# A Two-Helix Minibinder Against a Tyrosine-Bearing Loop of 5-Formyltetrahydrofolate Cyclo-Ligase

The most distinctive feature of this site was a tyrosine on a loop of the target, exposed beside a second, glycine-rich loop that carried another tyrosine. A short helical stretch near the start of the target, dense with charged residues, completed the surface. The target was 5-formyltetrahydrofolate cyclo-ligase from Euzebya, an enzyme of folate metabolism, and the binder was a minibinder of 68 residues.

Target sequence: MDAGQQKIEQRLAAKERRAAVPGDVRARAAARIGERLDPLLGARPGPLLGYAATGDEVSVDAVLRGWLAAARPLALPRVVGPGDLQLHLVTDLDVDLVVGAYGIREPRDVLPTIDPRDVGTVLVPGVCFDRHGGRIGYGGGFYDRLLPRTGAAVRIGICLEVQLVDRVAADPHDAPVDAVVTEGDVYR

Starting design: SREERYRELALRIHELEQREWDILDQIVELDPKDPEGRREIEELRREKREVQAERKRLIAEWKAVAAQ

Computed backbone of the complex, before any changes:
Amino acid sequence: MDAGQQKIEQRLAAKERRAAVPGDVRARAAARIGERLDPLLGARPGPLLGYAATGDEVSVDAVLRGWLAAARPLALPRVVGPGDLQLHLVTDLDVDLVVGAYGIREPRDVLPTIDPRDVGTVLVPGVCFDRHGGRIGYGGGFYDRLLPRTGAAVRIGICLEVQLVDRVAADPHDAPVDAVVTEGDVYR
Amino acid sequence: SREERYRELALRIHELEQREWDILDQIVELDPKDPEGRREIEELRREKREVQAERKRLIAEWKAVAAQ
């Protein structure tokens, strides 16, 4: 099997399995994922880079609000070009975000930026993961370009159990994660 | 064969997704405050809707093949 063809098939199948999950089930999974994330995040130094979930993604908003309530620095990405993300500090998820050109809630461009090298922990979305940190994104290359720039940050993939495969058919420019957290478990 | 059709559908769906990304990339480069830019954005959004509709039809066919 061509590795490129296998990756295409894995992405399609994982996207469709995720789309089939009912919204109430996804919401309960998000709550469970938040519980599993709490000890991993703990007192980790440096800013947290989160994401604003879109469509069928698992929301991490509750985790981000808890981080802010603890007066800890939070960053979110803003699309600044094809495959290109800039990181902005946010303090209020309800007023600091706008919907960008790609349909993603993004920080307002006037908010302070941070250097990706200063990020302590990254919550990483994706379409398909394996239990060894393999990851397939949406095809825009955003996180594949961002993650190498984050220095020593711990990168935690977030997904539903149904988005897991035994082994992701990654190619050389796919950026992996250090751990994957689902509603079912923490995989490292 | 069924396996060949499955792979063909998956590849075609992928190609349509890539076209949707290309359309979004073009939209982000246009100025919505410019009348010509706004017209081009509207044309690209119409094309994106057409691509999306075809992708959804192919996904339905792909699901049928996958269930066999």

All structures and outcomes described here were computed; none was measured. Whether any of these designs really binds is unknown.

The loop tyrosine was the target's Tyr102. In the starting design, four residues of the binder's first helix met it: Trp21, Leu24, Asp25 and Val28. Trp21 also reached the glycine-rich loop at Tyr138, Gly139 and Gly140, along with Phe142. Nearer the start of that helix, Tyr6 and Arg7 met the target's Glu9, His14 met Ile8, and Glu17 paired with Lys15. The second helix supplied Ile59, Trp62 and Lys63, all against Glu16. Each round placed one mutation on the running best, which at first was the starting design.

## The Glu16 edge and the Pro82 edge

The first round carried Lys63Arg, on the binder's second helix. It was level with the running best by the score, and the starting design stayed in place. Lys63 had packed against the target's Glu16 and formed a salt bridge with it. Arg63 kept the salt bridge but lost the packing. Both side chains are positively charged, which probably explains the even result.

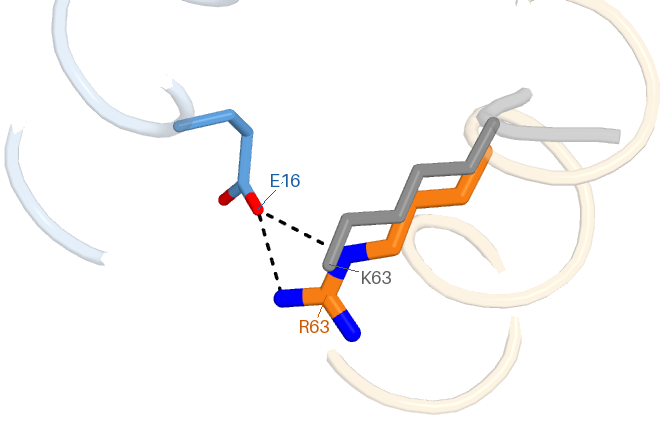
Lys63Arg beside the target's Glu16, with the old side chain in gray, the new one in orange and the target in blue. Each close-up shows one of several predicted models, with close polar atoms joined by dashes; the text follows the consensus of the predictions, so the two can differ.

Glu29Lys followed, toward the far end of the first helix. By the score it matched the running best, which was unchanged. Glu29 had only grazed the target's Pro82, whereas Lys29 packed against it; meanwhile the neighboring Val28 lost its contact with Ala101. Proline carries no charge, so reversing the charge here likely had little to act on.

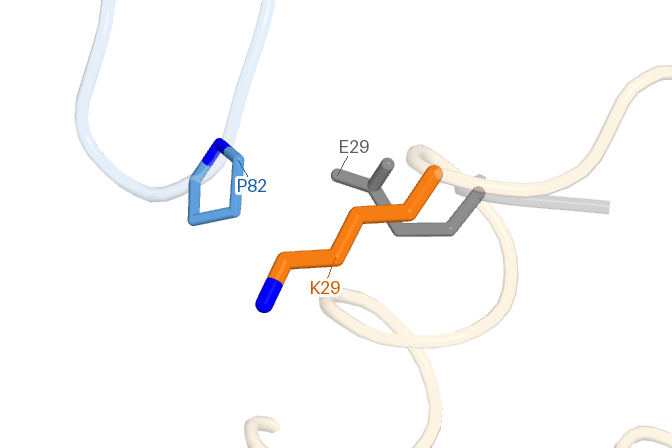
Glu29Lys beside the target's Pro82.

## Glu9, the Tyr102 loop and the glycine-rich loop

The next mutation was Arg7Phe, near the start of the first helix. It was inferior by the score and was not carried forward. Arg7 had formed a salt bridge with the target's Glu9, and its backbone had hydrogen-bonded to Gln5. Phe7 lost both and packed on Met1 and Glu9 instead. Tyr6 gained a hydrogen bond to Glu9, while Val28 lost Ala101. An uncharged, nonpolar ring cannot pair with an acid, a likely reason for the drop.

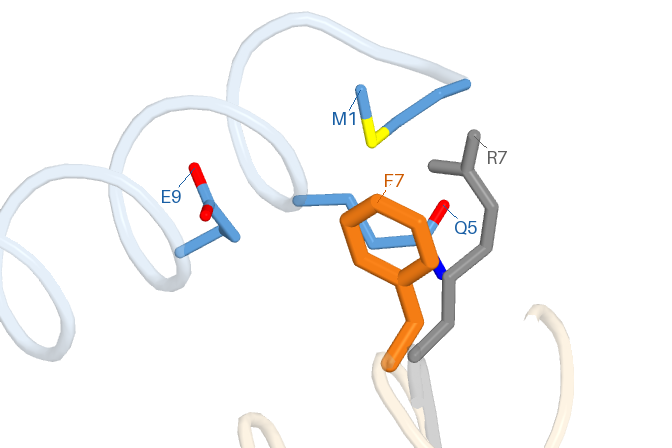
Arg7Phe near the target's Met1, Gln5 and Glu9.

Leu24Phe changed the middle of the first helix, where the binder faced Tyr102. The score again placed the variant as inferior, and the running best stood. Leu24 had packed on Tyr102; Phe24 did so too and added Ala101, but Val28 gave up its own contact with Ala101. The larger ring may have taken over space that Val28 had used.

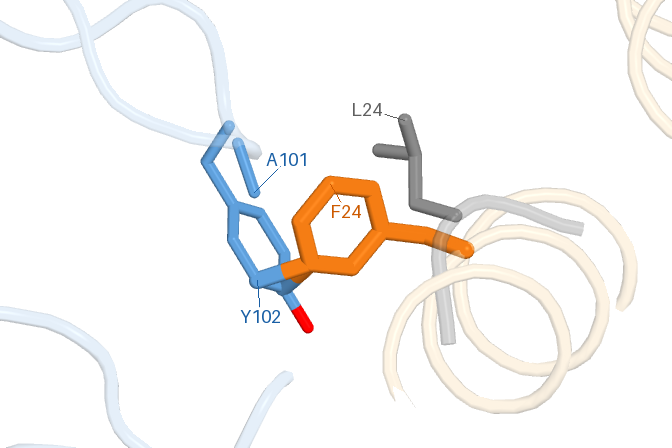
Leu24Phe against the target's Ala101 and Tyr102.

In the round with Gln18Arg, also on the first helix, the score showed no real difference, and the running best was kept. Gln18 had made only a slight contact with the target's Gly139, and Arg18 made no steady one. With so little contact at the outset, there was probably little to lose.

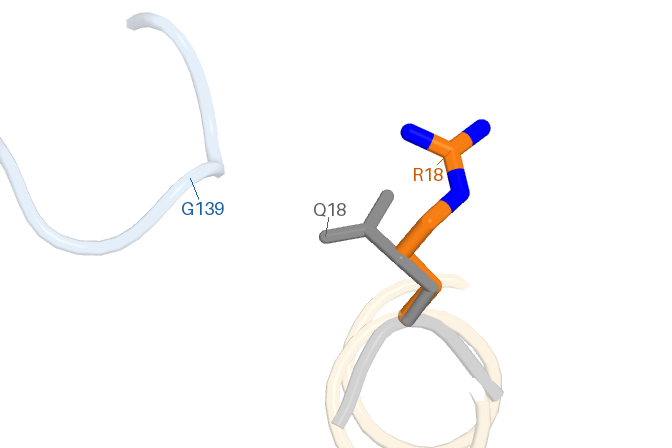
Gln18Arg near the target's Gly139.

Position 7 came up again with Arg7His. This variant was superior by the score and became the running best. His7 kept the backbone hydrogen bond to Gln5, replaced the salt bridge to Glu9 with a hydrogen bond, and packed on both Met1 and Glu9. Ala10 also came to pack on Glu9, although Val28 lost Ala101. Phe7 had gained the Met1 contact as well and still fared worse than arginine, so that contact alone does not account for the gain. Histidine's polar ring probably helped by combining packing with a hydrogen bond to the acid.

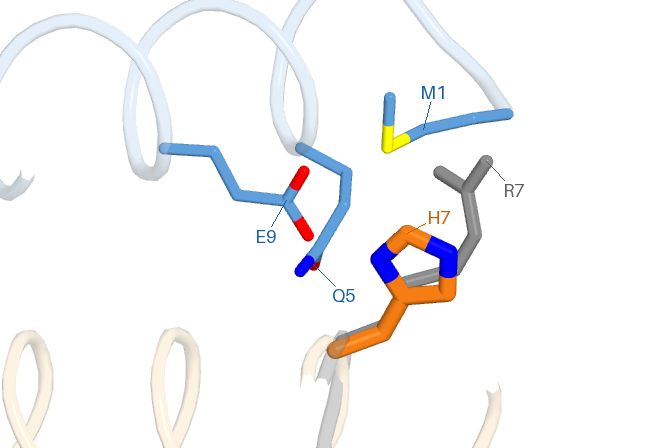
Arg7His near the target's Met1, Gln5 and Glu9.

## From Ile8 to the Tyr102 loop

With His7 in place, His14Asp altered the face of the first helix that met the target's Ile8. It tied with the running best by the score and was not adopted. Asp14 still packed on Ile8 and gained a salt bridge with Arg11, as expected of an acid near a base. Leu11 began to pack on Gln5, but His7 lost its backbone hydrogen bond to that same residue. These gains and losses may have offset one another.

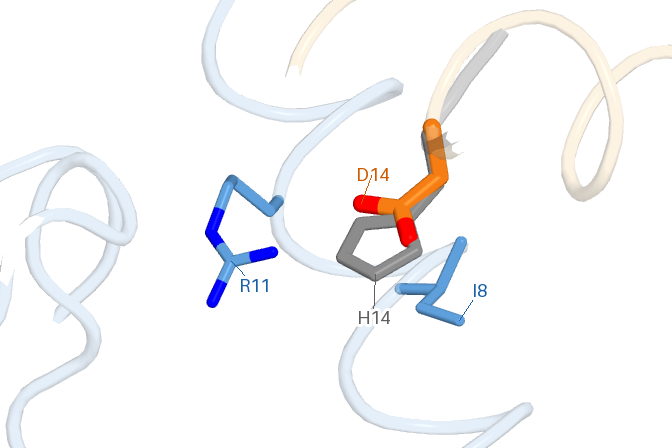
His14Asp near the target's Ile8 and Arg11.

Asp25Asn came next, one helix residue past Leu24. The score was practically unchanged, and the running best remained. In that design Asp25 packed on Pro82 and hydrogen-bonded to Tyr102 through both its side chain and its backbone. Asn25 kept the packing and the side-chain bond but lost the backbone one; Val28 also lost Gly81, and Glu29 lost Pro82. Asparagine is similar in size and still polar, so the negative charge itself was probably not essential here.

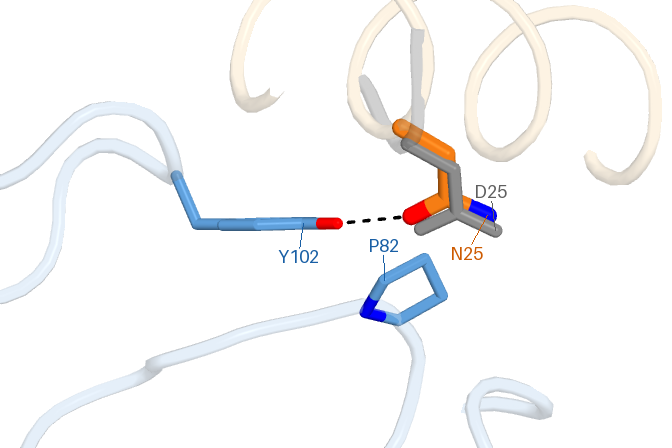
Asp25Asn near the target's Pro82 and Tyr102.

## Lys15 and the tryptophan pocket

Glu17Gln was the following mutation, midway along the first helix. It was far inferior by the score, and the running best was retained. Glu17 had formed a salt bridge with the target's Lys15. For Gln17 the prediction did not settle on a trustworthy placement, so no new contacts can be read. Glutamine is nearly the same size but has no charge, which suggests that the charge pairing mattered.

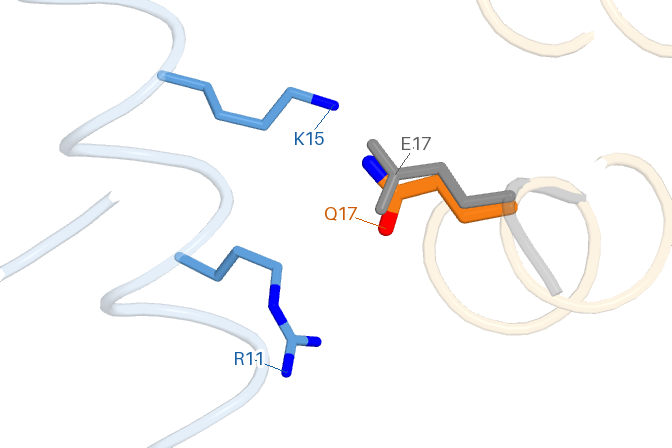
Glu17Gln laid onto the earlier design's pose, near the target's Arg11 and Lys15.

Trp21Arg replaced the large aromatic residue between the two loops. The score put it far below the running best, which did not change. Trp21 had packed on Tyr102, Tyr138, Gly139, Gly140 and Phe142, and its side chain had hydrogen-bonded to the backbone of Tyr138. The variant had no reliable predicted placement. Arginine lacks an aromatic ring and brings a charge, a poor exchange in so aromatic a setting.

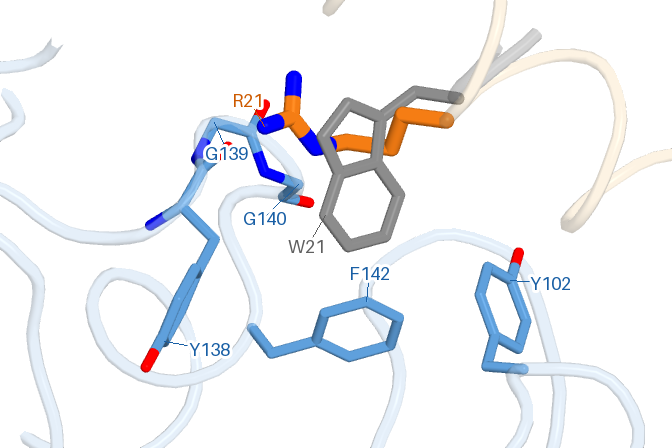
Trp21Arg laid onto the earlier design's pose, near the target's Tyr102, Tyr138, Gly139, Gly140 and Phe142.

## Ile8, Tyr102 and Glu16

Leu11Phe lay on the first helix near the target's Gln5 and Ile8. It ranked even with the running best by the score and was set aside. Leu11 had touched both target residues only lightly; Phe11 packed on Ile8. The extra bulk gave a fuller contact but no visible advantage, and the contacts do not show why.

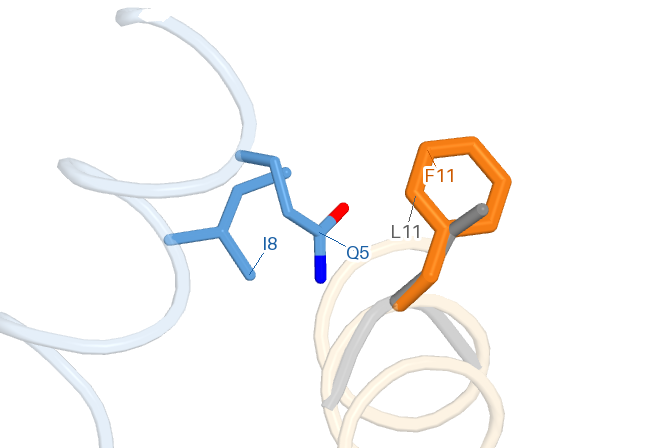
Leu11Phe near the target's Gln5 and Ile8.

Leu24Ile returned to the position facing Tyr102. It proved inferior by the score, leaving the running best as it was. Ile24 still packed on Tyr102, but contacts nearby were lost: Trp21 with Gly139, Val28 with Gly81, and Glu29 with Pro82. Isoleucine is as large and as nonpolar as leucine, so the difference in shape is the likeliest cause.

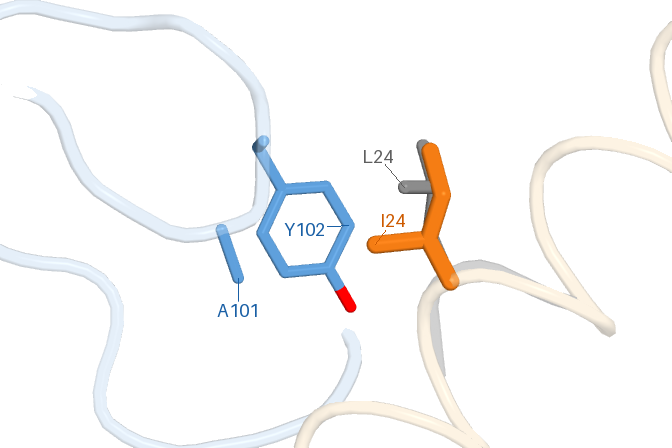
Leu24Ile near the target's Ala101 and Tyr102.

Ile59Val trimmed a side chain on the second helix. By the score it was on a par with the running best, which held its place. Both residues packed on the target's Glu16, though Lys63 lost its salt bridge to Glu16 in the variant. Valine is only slightly smaller and equally nonpolar, which fits the small effect.

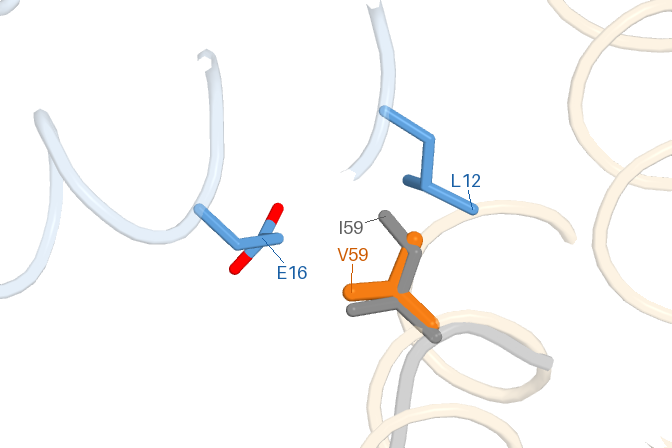
Ile59Val near the target's Leu12 and Glu16.

## The strand beside Tyr102, and back to Glu9

Val28His changed the first helix where it met the target's strand and the Tyr102 loop. The variant was superior by the score and was carried forward as the running best. Val28 had packed on Gly81, Pro82 and Tyr102. His28 gave up the first two, kept Tyr102, and packed on Val79, Val80 and Ala101; its side chain also hydrogen-bonded to the backbone of Val79. Glu29 lost Pro82. A polar ring can pack and hydrogen-bond, whereas valine's side chain can only pack, a plausible source of the gain.

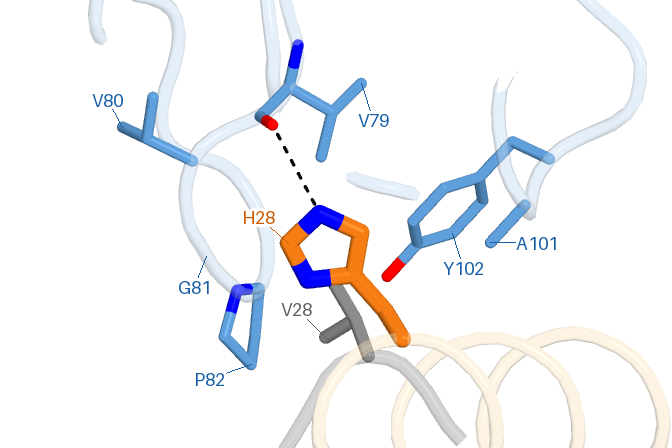
Val28His near the target's Val79, Val80, Gly81, Pro82, Ala101 and Tyr102.

Trp21Val then altered the tryptophan position in the design carrying both histidines. It was far inferior by the score and was not kept. Trp21 had packed on Tyr102, Tyr138, Gly140 and Phe142, with its side-chain hydrogen bond to the backbone of Tyr138. Once more the prediction gave no dependable placement. Valine is nonpolar but much smaller and not aromatic, so it probably could not fill the same space.

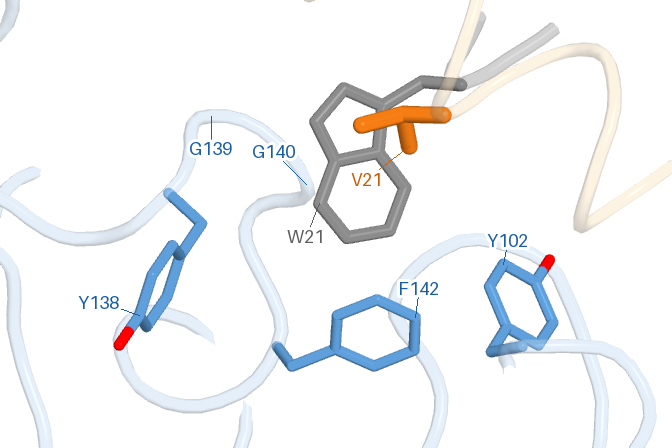
Trp21Val laid onto the earlier design's pose, near the target's Tyr102, Tyr138, Gly139, Gly140 and Phe142.

Tyr6Trp brought the rounds back to the target's Glu9. It was inferior by the score, and the running best stood. Both Tyr6 and Trp6 packed on Glu9, and no other change in contact was seen, so the contacts leave the result unexplained.

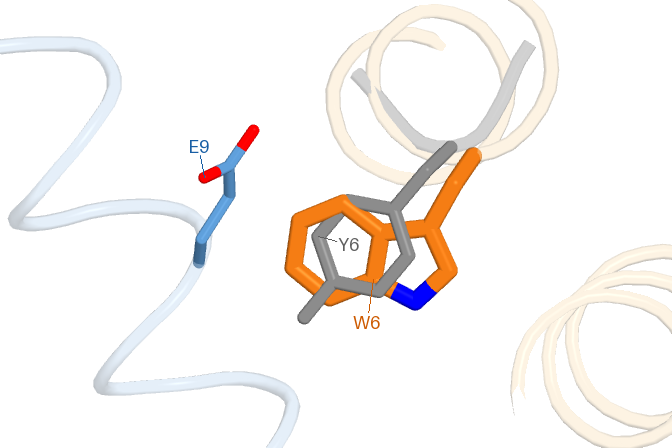
Tyr6Trp near the target's Glu9.

## The overall best design

The overall best design differed from the starting one by two mutations, Arg7His and Val28His, and was superior to it by the score. Each had raised the score in its own round, the second with the first already present.

Final design: SREERYHELALRIHELEQREWDILDQIHELDPKDPEGRREIEELRREKREVQAERKRLIAEWKAVAAQ

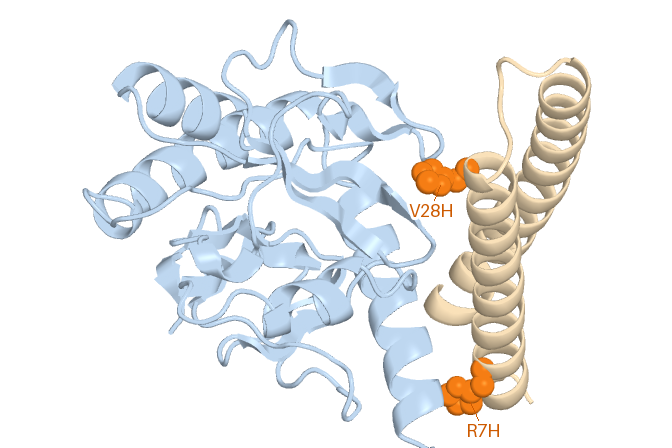
The whole final complex, with the target in pale blue, the binder in pale orange and the side chains that differ from the start as orange spheres.

## What this target wanted from a binder

The predictions favored a first helix that carried most of the interface. At position 21, between the target's two tyrosine-bearing loops, they favored tryptophan: neither a charged replacement nor a small nonpolar one gave a reliable complex. At position 17 they favored an acid facing Lys15, though only glutamine was tried in its place.

Position 24 called for leucine against Tyr102, since both a bulkier ring and a differently shaped side chain of equal size scored lower. Positions 7 and 28 favored histidine, which could pack and hydrogen-bond at once. At position 7, arginine ranked behind histidine and phenylalanine behind arginine, so a purely nonpolar ring beside Glu9 was best avoided. Tyrosine was preferred to tryptophan at position 6, for reasons the contacts did not reveal.

Other positions were more forgiving. Position 25 accepted aspartate or asparagine, both able to hydrogen-bond to Tyr102. On the second helix, position 63 accepted either basic residue near Glu16, and position 59 either of two branched nonpolar ones. The single mutations tried at positions 11, 14, 18 and 29 made no clear difference. Arg55 lay close to Lys15, a pairing of like charges that chemistry would advise against, but no round examined it.